The surface this nanobody covers on its target, a bacterial tRNA-specific adenosine deaminase, is a stretch of loops and adjoining helices that mixes hydrophobic and charged side chains. Everything said here about structure and binding comes from computational prediction, not measurement.

Target: MNDNYYMRLAMKQAKAAAKEGEVPIGAVIVKNGKVIARAHNRRNASKNAVGHAEVLAIQRACKKTGDWRLSGCTLYVTLEPCVMCLGACYNARLPRVVFGAYDLSGEGCVQLAEQIGTTLNHHLELCGGVEEEACSDMLTEFFKQKRQK

Starting nanobody: QVQLQESGGGLVQAGGSLRLSCAASGRIDDNYVMGWFRQAPGKEREFVATINLRTDVPYYTDSVKGRFTISRDNAKNTVYLQMNSLKPDDTAVYYCAAIDPDIRYGRTARAFDYWGQGTQVTVSS

Here is the predicted structure of the unmutated complex.
Amino acid sequence: MNDNYYMRLAMKQAKAAAKEGEVPIGAVIVKNGKVIARAHNRRNASKNAVGHAEVLAIQRACKKTGDWRLSGCTLYVTLEPCVMCLGACYNARLPRVVFGAYDLSGEGCVQLAEQIGTTLNHHLELCGGVEEEACSDMLTEFFKQKRQK
Amino acid sequence: QVQLQESGGGLVQAGGSLRLSCAASGRIDDNYVMGWFRQAPGKEREFVATINLRTDVPYYTDSVKGRFTISRDNAKNTVYLQMNSLKPDDTAVYYCAAIDPDIRYGRTARAFDYWGQGTQVTVSS
Repeated sequence: MNDNYYMRLAMKQAKAAAKEGEVPIGAVIVKNGKVIARAHNRRNASKNAVGHAEVLAIQRACKKTGDWRLSGCTLYVTLEPCVMCLGACYNARLPRVVFGAYDLSGEGCVQLAEQIGTTLNHHLELCGGVEEEACSDMLTEFFKQKRQK
Repeated sequence: QVQLQESGGGLVQAGGSLRLSCAASGRIDDNYVMGWFRQAPGKEREFVATINLRTDVPYYTDSVKGRFTISRDNAKNTVYLQMNSLKPDDTAVYYCAAIDPDIRYGRTARAFDYWGQGTQVTVSS
């Protein structure tokens, strides 16, 4: 199984978010080739300002493993994480985060992650652009449909 | 509606520099993302760089990082692409593009709503 495979599983979660009227962002966490958590964006449905796919997936993975540390895990998320979610990934000691579409709004974490570099006591590998066109198309279609209502 | 006009293309020797400009007019504001795509003969249009007009946050494709710089004039709706250390592989038609304020995700041509006519950049060996 490779990064494209797991990103497509995260995209399935993103489609579930869209069915609930949420922005289609989905996440999965993988350890030892097994998906240990799945989540999607639920801010509006749960009235939760921090109900991001990444945070929910981290919470579920920690519960599943019985540990606040997600050593040996990779988080897959369909959209570039925001600053809050980057912080959650560091706190969970995630060694690797893979995302699909870049967030051109400037609210994404890539520039901040580059500035952090090796200054924190935990190293996080951040990789973007996996299934980028498919992840971007999902977001684009969601917002184009809202414009035409 | 947004109108985009590129300028600054031309012929340059390998290792040289060019600066592209894209002037935007119409109903455009700081909520837009503007950027550059390029299309070499026989290839698909590919992402080069974008800049968020509100935040000045840029993104670059890997092959141009460290060589190209996207910027904008704060007083005008004009975006620039400074292209240094040009290579023959940079030869292409360069298109200015802008994305609707409601759809600011992804670096793909499908996400961009507005396009210029293109300007040719030719890098000779």

Numbering runs sequentially along each chain, with no antibody scheme. Every change is in the binder, and each variant is compared with the parent sequence, meaning the best design so far.

The first variant combines P58V and R110W. In CDR2, the Pro58 backbone hydrogen-bonds to target Gln111, while Arg110 in CDR3 forms a salt bridge with target Asp137. This is expected to be a much weaker binder, and it cannot be placed reliably. Tryptophan cannot pair with an acid as arginine does, though losing the rigid proline may also matter.

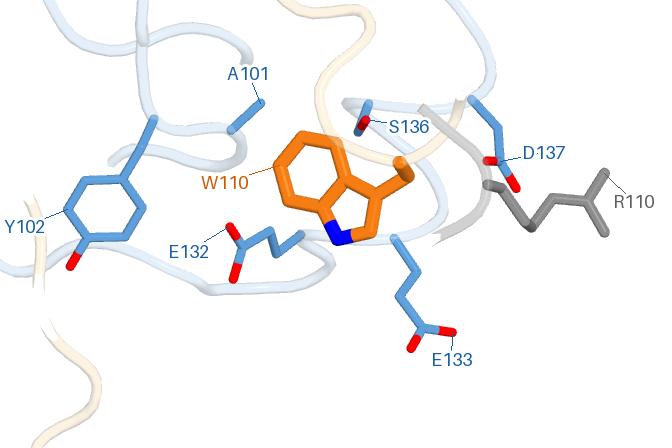
R110W, laid onto the earlier pose near target Glu133 and Asp137, with the old side chain gray, the new one orange and target residues blue. Dashes in these pictures mark polar contacts in a single prediction; some don't hold up in repeat predictions, and the text doesn't count them.

Next come F112M and D113E in CDR3, where Phe112 rests against target Leu104 and Asp113 pairs with target Arg147. The variant is expected to be about as strong a binder as the parent sequence, which stays. Neither new residue keeps a steady contact, so the old ones seem dispensable, perhaps because binder Pro101 now reaches target Leu104 and Ser105.

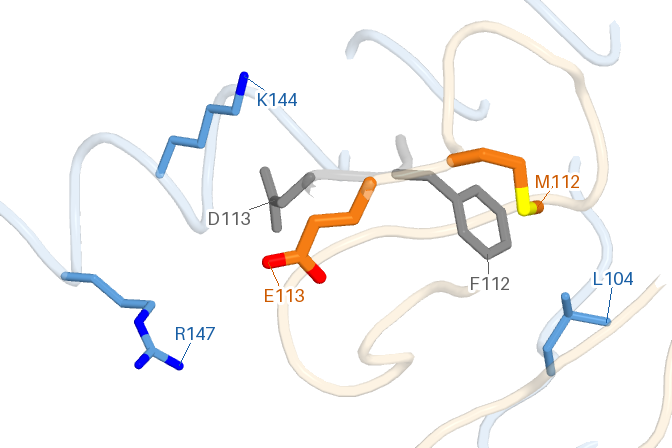
D113E and F112M with target Leu104, Lys144 and Arg147.

R104T, F112L and D113N alter the same pair plus Arg104, which lies against target Leu104 and Ser105 and bonds to them backbone to backbone. A much weaker binder is expected, with no dependable pose. Since 112 and 113 have tolerated other changes, suspicion falls on Thr104, whose branched side chain might distort that backbone pairing.

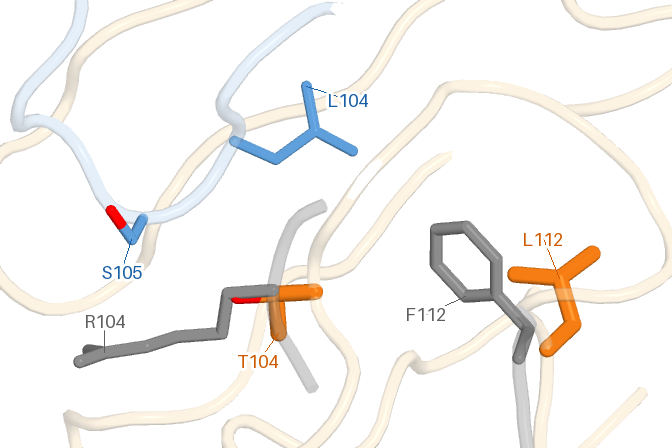
R104T and F112L with target Leu104 and Ser105.

Y59Q comes paired with R107I. Tyr59 in CDR2 sits among target Tyr102, Leu104 and Val110, hydrogen-bonding to Glu80 and the Asp103 backbone. Binder Arg107 touches target Tyr102 and forms a salt bridge with Glu132. The pair is expected to make a far weaker binder, and its position is uncertain. Removing both an enclosed ring and a charge pair probably costs too much.

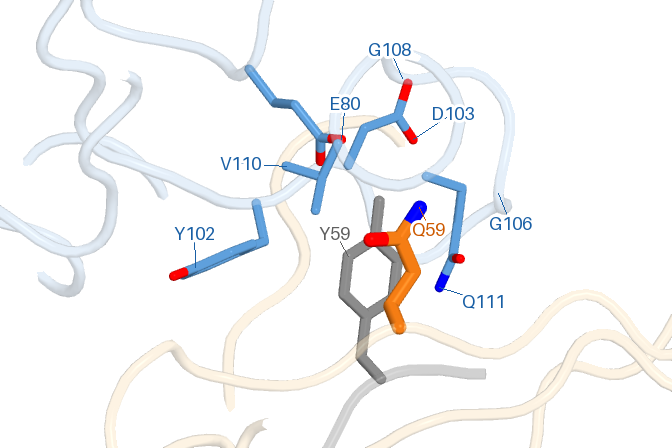
Y59Q with target Glu80, Tyr102, Asp103 and Val110.

Another variant carries Y105F and T108R in CDR3. Tyr105 nestles against target Leu79, Asp103, Leu139 and Phe143, and Thr108 touches target Glu133. It is expected to be a stronger binder and becomes the parent sequence. Phe105 keeps the hydrophobic contacts, while Arg108 forms a salt bridge with target Glu132 as Arg107 loses its own. The greasy pocket may prefer a ring without a hydroxyl, the acidic helix may welcome more positive charge, or both.

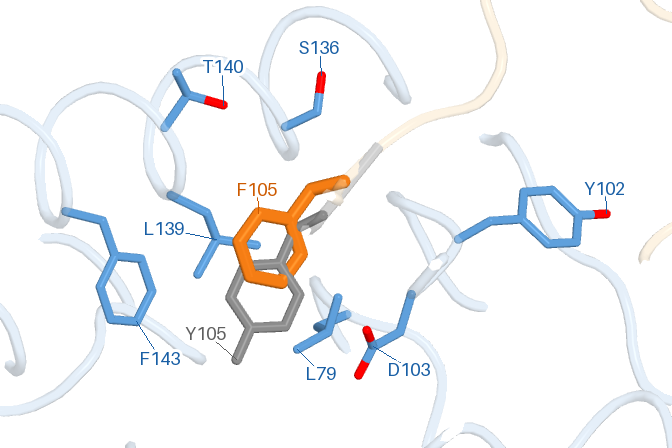
Y105F with target Leu79, Ser136, Leu139 and Phe143.

D102A and G106Y follow. Binder Asp102 only grazes target Arg147, and Gly106 bonds backbone to backbone with target Tyr102. Here the expectation is a much weaker binder. Ala102 touches target Arg147, while Tyr106 contacts target Ser136 and Thr140 but loses the Tyr102 bond. The added bulk likely pushes the loop out of its close fit.

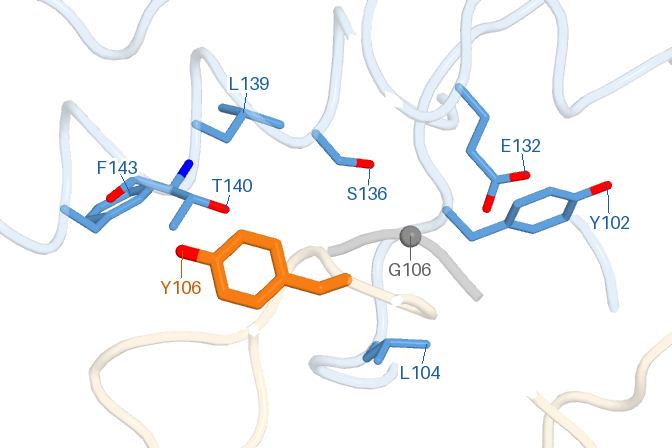
G106Y with target Tyr102, Ser136 and Thr140.

N52L, D102W and R104F are tried together. Asn52 in CDR2 hydrogen-bonds to the backbone of target Leu104 and Ser105, Arg104 lies along those same residues, and Asp102 skims target Arg147. The trio is expected to give a far weaker binder, without a credible pose. Leucine cannot make the asparagine's side-chain bonds, although either new ring could also be responsible.

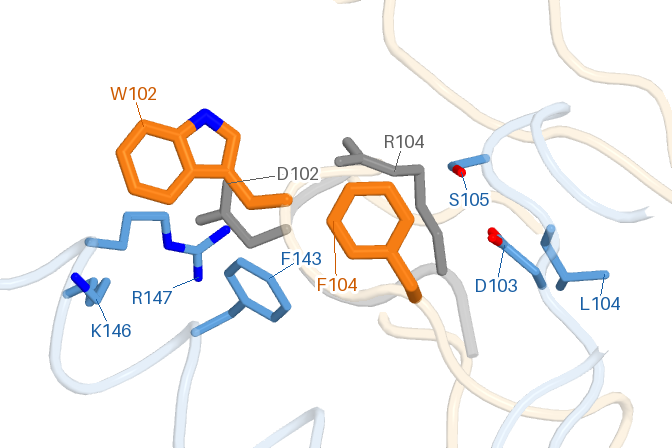
R104F and D102W with target Leu104, Ser105 and Arg147.

In P101A, I103N and A111R, all in CDR3, only Ile103 starts with steady contacts, against target Thr140 and Lys144. A stronger binder is expected, and this becomes the parent sequence. Arg111 forms salt bridges with target Glu133 and Asp137, Asn103 meets target Phe143, and Ala101 brushes target Leu104 and Ser105. Charge pairing with the acidic helix is a plausible reason, but the changes are not tested separately.

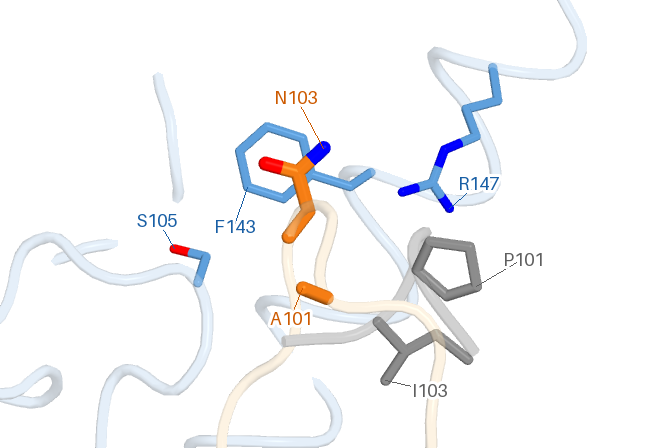
I103N and P101A with target Ser105, Phe143 and Arg147, the old binder laid onto the new pose.

N103T, R104Y and F105R rewrite adjacent positions. Asn103 touches target Phe143, Arg104 pairs with the backbone of target Leu104 and Ser105, and Phe105 fills the hydrophobic pocket. The result is expected to be a much weaker binder. Tyr104 takes over the pocket, Thr103 and Arg105 make only glancing contact, and the backbone pairing at 104 and 106 disappears. The loop apparently slips by a residue to keep a ring in the pocket.

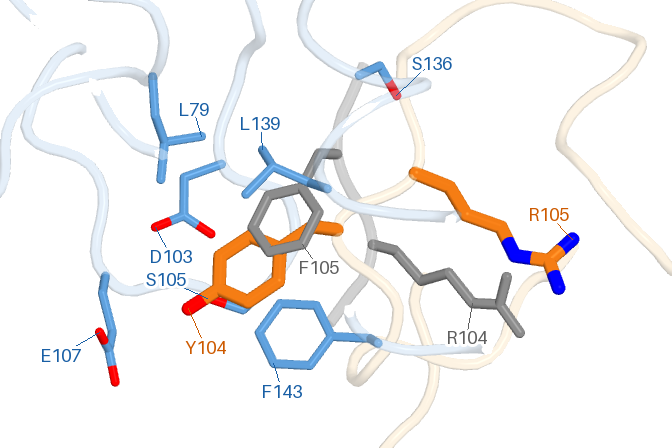
R104Y and F105R with target Leu79, Ser105, Leu139 and Phe143.

With A109P and R110K, Ala109 has no steady contact beforehand, whereas Arg110 forms salt bridges with target Glu133 and Asp137. This variant is expected to be a weaker binder. Lys110 merely brushes Glu133, and Pro109 gains no contact. Arginine's longer reach and broad charged tip may matter, or proline may strain the loop.

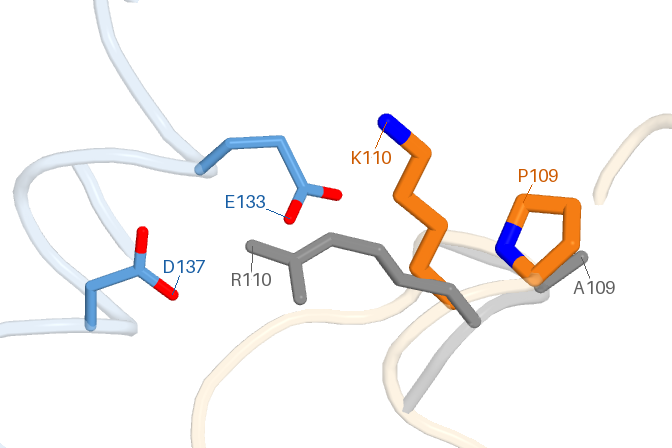
R110K and A109P with target Glu133 and Asp137.

Then come N52W, T55D and F105Y. Asn52 bonds to the backbone of target Leu104, Thr55 lightly touches target Gly106, and Phe105 occupies the pocket. The expectation is a weaker binder. Trp52 leans against target Ser105 without the hydrogen bond, and Asp55 loses contact. Tyr105 keeps the phenylalanine's contacts, so the CDR2 changes seem the likelier cause.

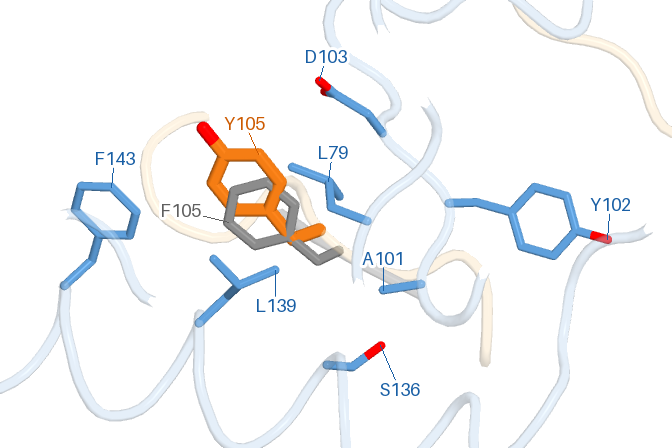
F105Y with target Leu79, Asp103, Leu139 and Phe143.

D56G in CDR2 and I99V in CDR3 replace residues with no steady target contact. Together they are expected to make a stronger binder, and both enter the parent sequence. Neither gains a contact, although binder Asn52 recovers a bond to the backbone of target Ser105. The contacts do little to explain this, and an effect on loop shape is only a guess.

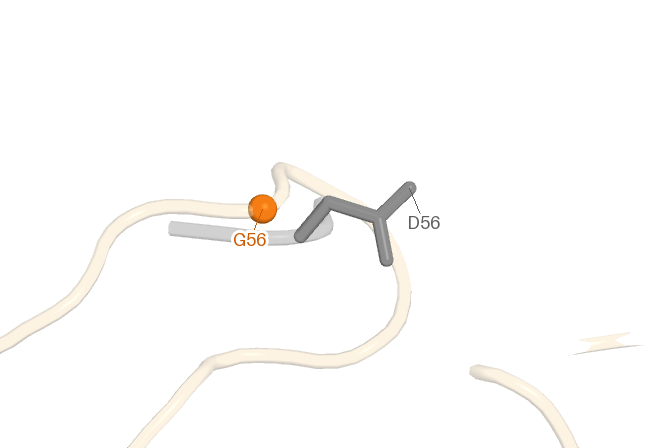
D56G, with no target residue close enough to be drawn.

V57T, N103R and R107F span both loops. Val57 grazes target Gln111, Asn103 contacts target Ser105 and Phe143, and Arg107 touches target Tyr102 and bonds through its backbone to Glu132. A weaker binder is expected. Thr57 behaves much like valine, Arg103 sits near the like charge of target Arg147, and Phe107 contacts target Tyr102 and Leu104 but drops the Glu132 bond. Repulsion and lost polar contacts may outweigh the extra packing.

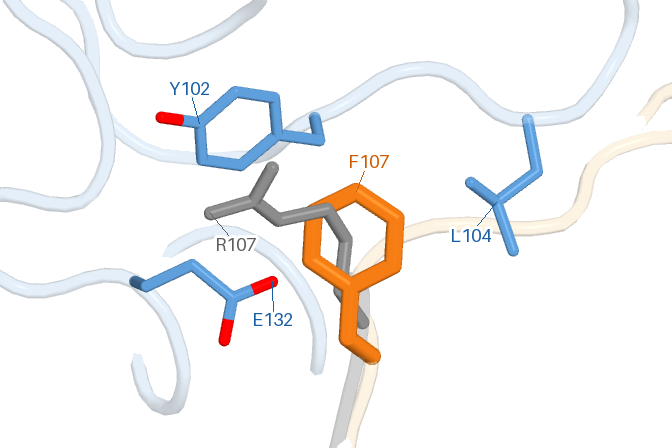
R107F with target Tyr102, Leu104 and Glu132.

Y59W, F105N and R107K replace the tyrosine bonded to target Glu80, the pocket phenylalanine and the arginine against target Tyr102. This is expected to be a far weaker binder, and no trustworthy pose emerges. Asparagine is probably too small and polar for the pocket, and tryptophan may not fit the tyrosine's site.

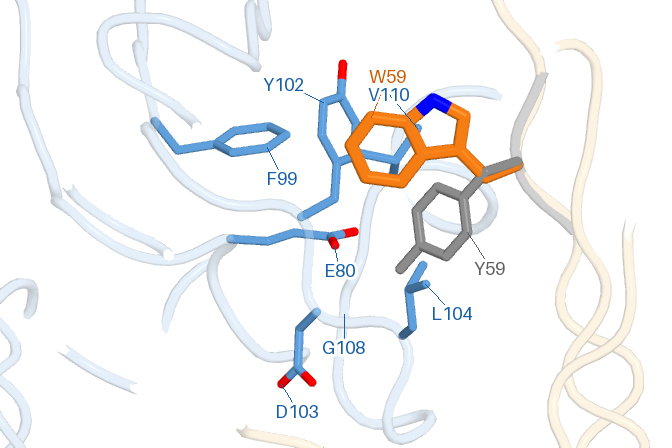
Y59W, laid onto the earlier pose, with target Glu80, Tyr102, Leu104 and Val110.

V57I and G106P alter the light touch on target Gln111 and the backbone bond with target Tyr102. The variant is expected to be a much weaker binder, with its placement unresolved. Proline has no amide hydrogen and restricts the backbone, so it is the likelier culprit, consistent with the earlier tyrosine here.

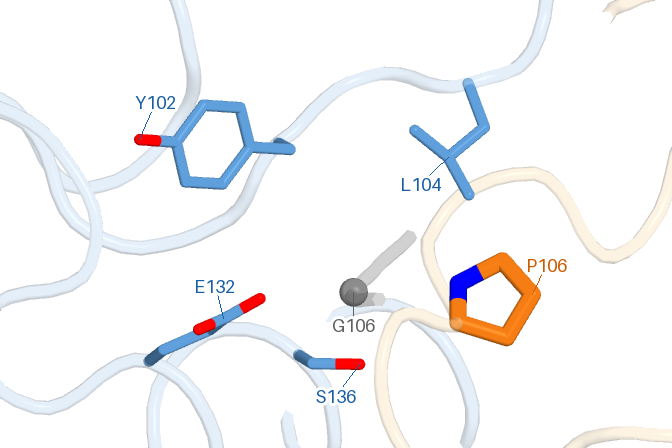
G106P with target Tyr102, Leu104, Glu132 and Ser136.

The best design overall carries D56G, I99V, P101A, I103N, Y105F, T108R and A111R. It is expected to be a much stronger binder than the starting nanobody, and its interface is predicted with confidence.

Final nanobody: QVQLQESGGGLVQAGGSLRLSCAASGRIDDNYVMGWFRQAPGKEREFVATINLRTGVPYYTDSVKGRFTISRDNAKNTVYLQMNSLKPDDTAVYYCAAVDADNRFGRRARRFDYWGQGTQVTVSS

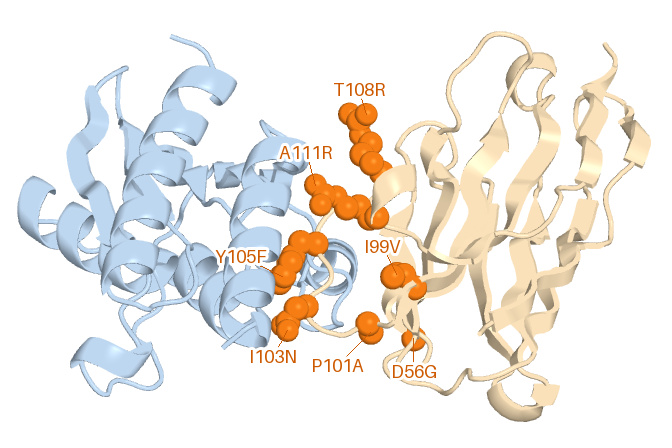
The final complex, target pale blue and binder pale orange, with side chains that differ from the start as orange spheres.

For this target, the predictions favor two aromatic anchors on the binder: Tyr59, bonded to target Glu80, and Phe105, in the pocket of target Leu79, Leu139 and Phe143. They also favor close hydrogen bonding to the backbone of the target's Tyr102 to Ser105 loop, through the binder's polar Asn52 side chain and the backbones of Arg104 and Gly106. Arginines at binder positions 107, 108, 110 and 111 suit the acidic helix bearing target Glu132, Glu133 and Asp137, while binder positions 112 and 113 look more forgiving.

Because the changes all come in groups, the cautions are inferences. Avoid replacing binder Tyr59, Arg104, Gly106, Arg107 or Arg110, putting a hydrophobic residue at 52 or a strongly polar one at 105, and adding positive charge at 103, near target Arg147.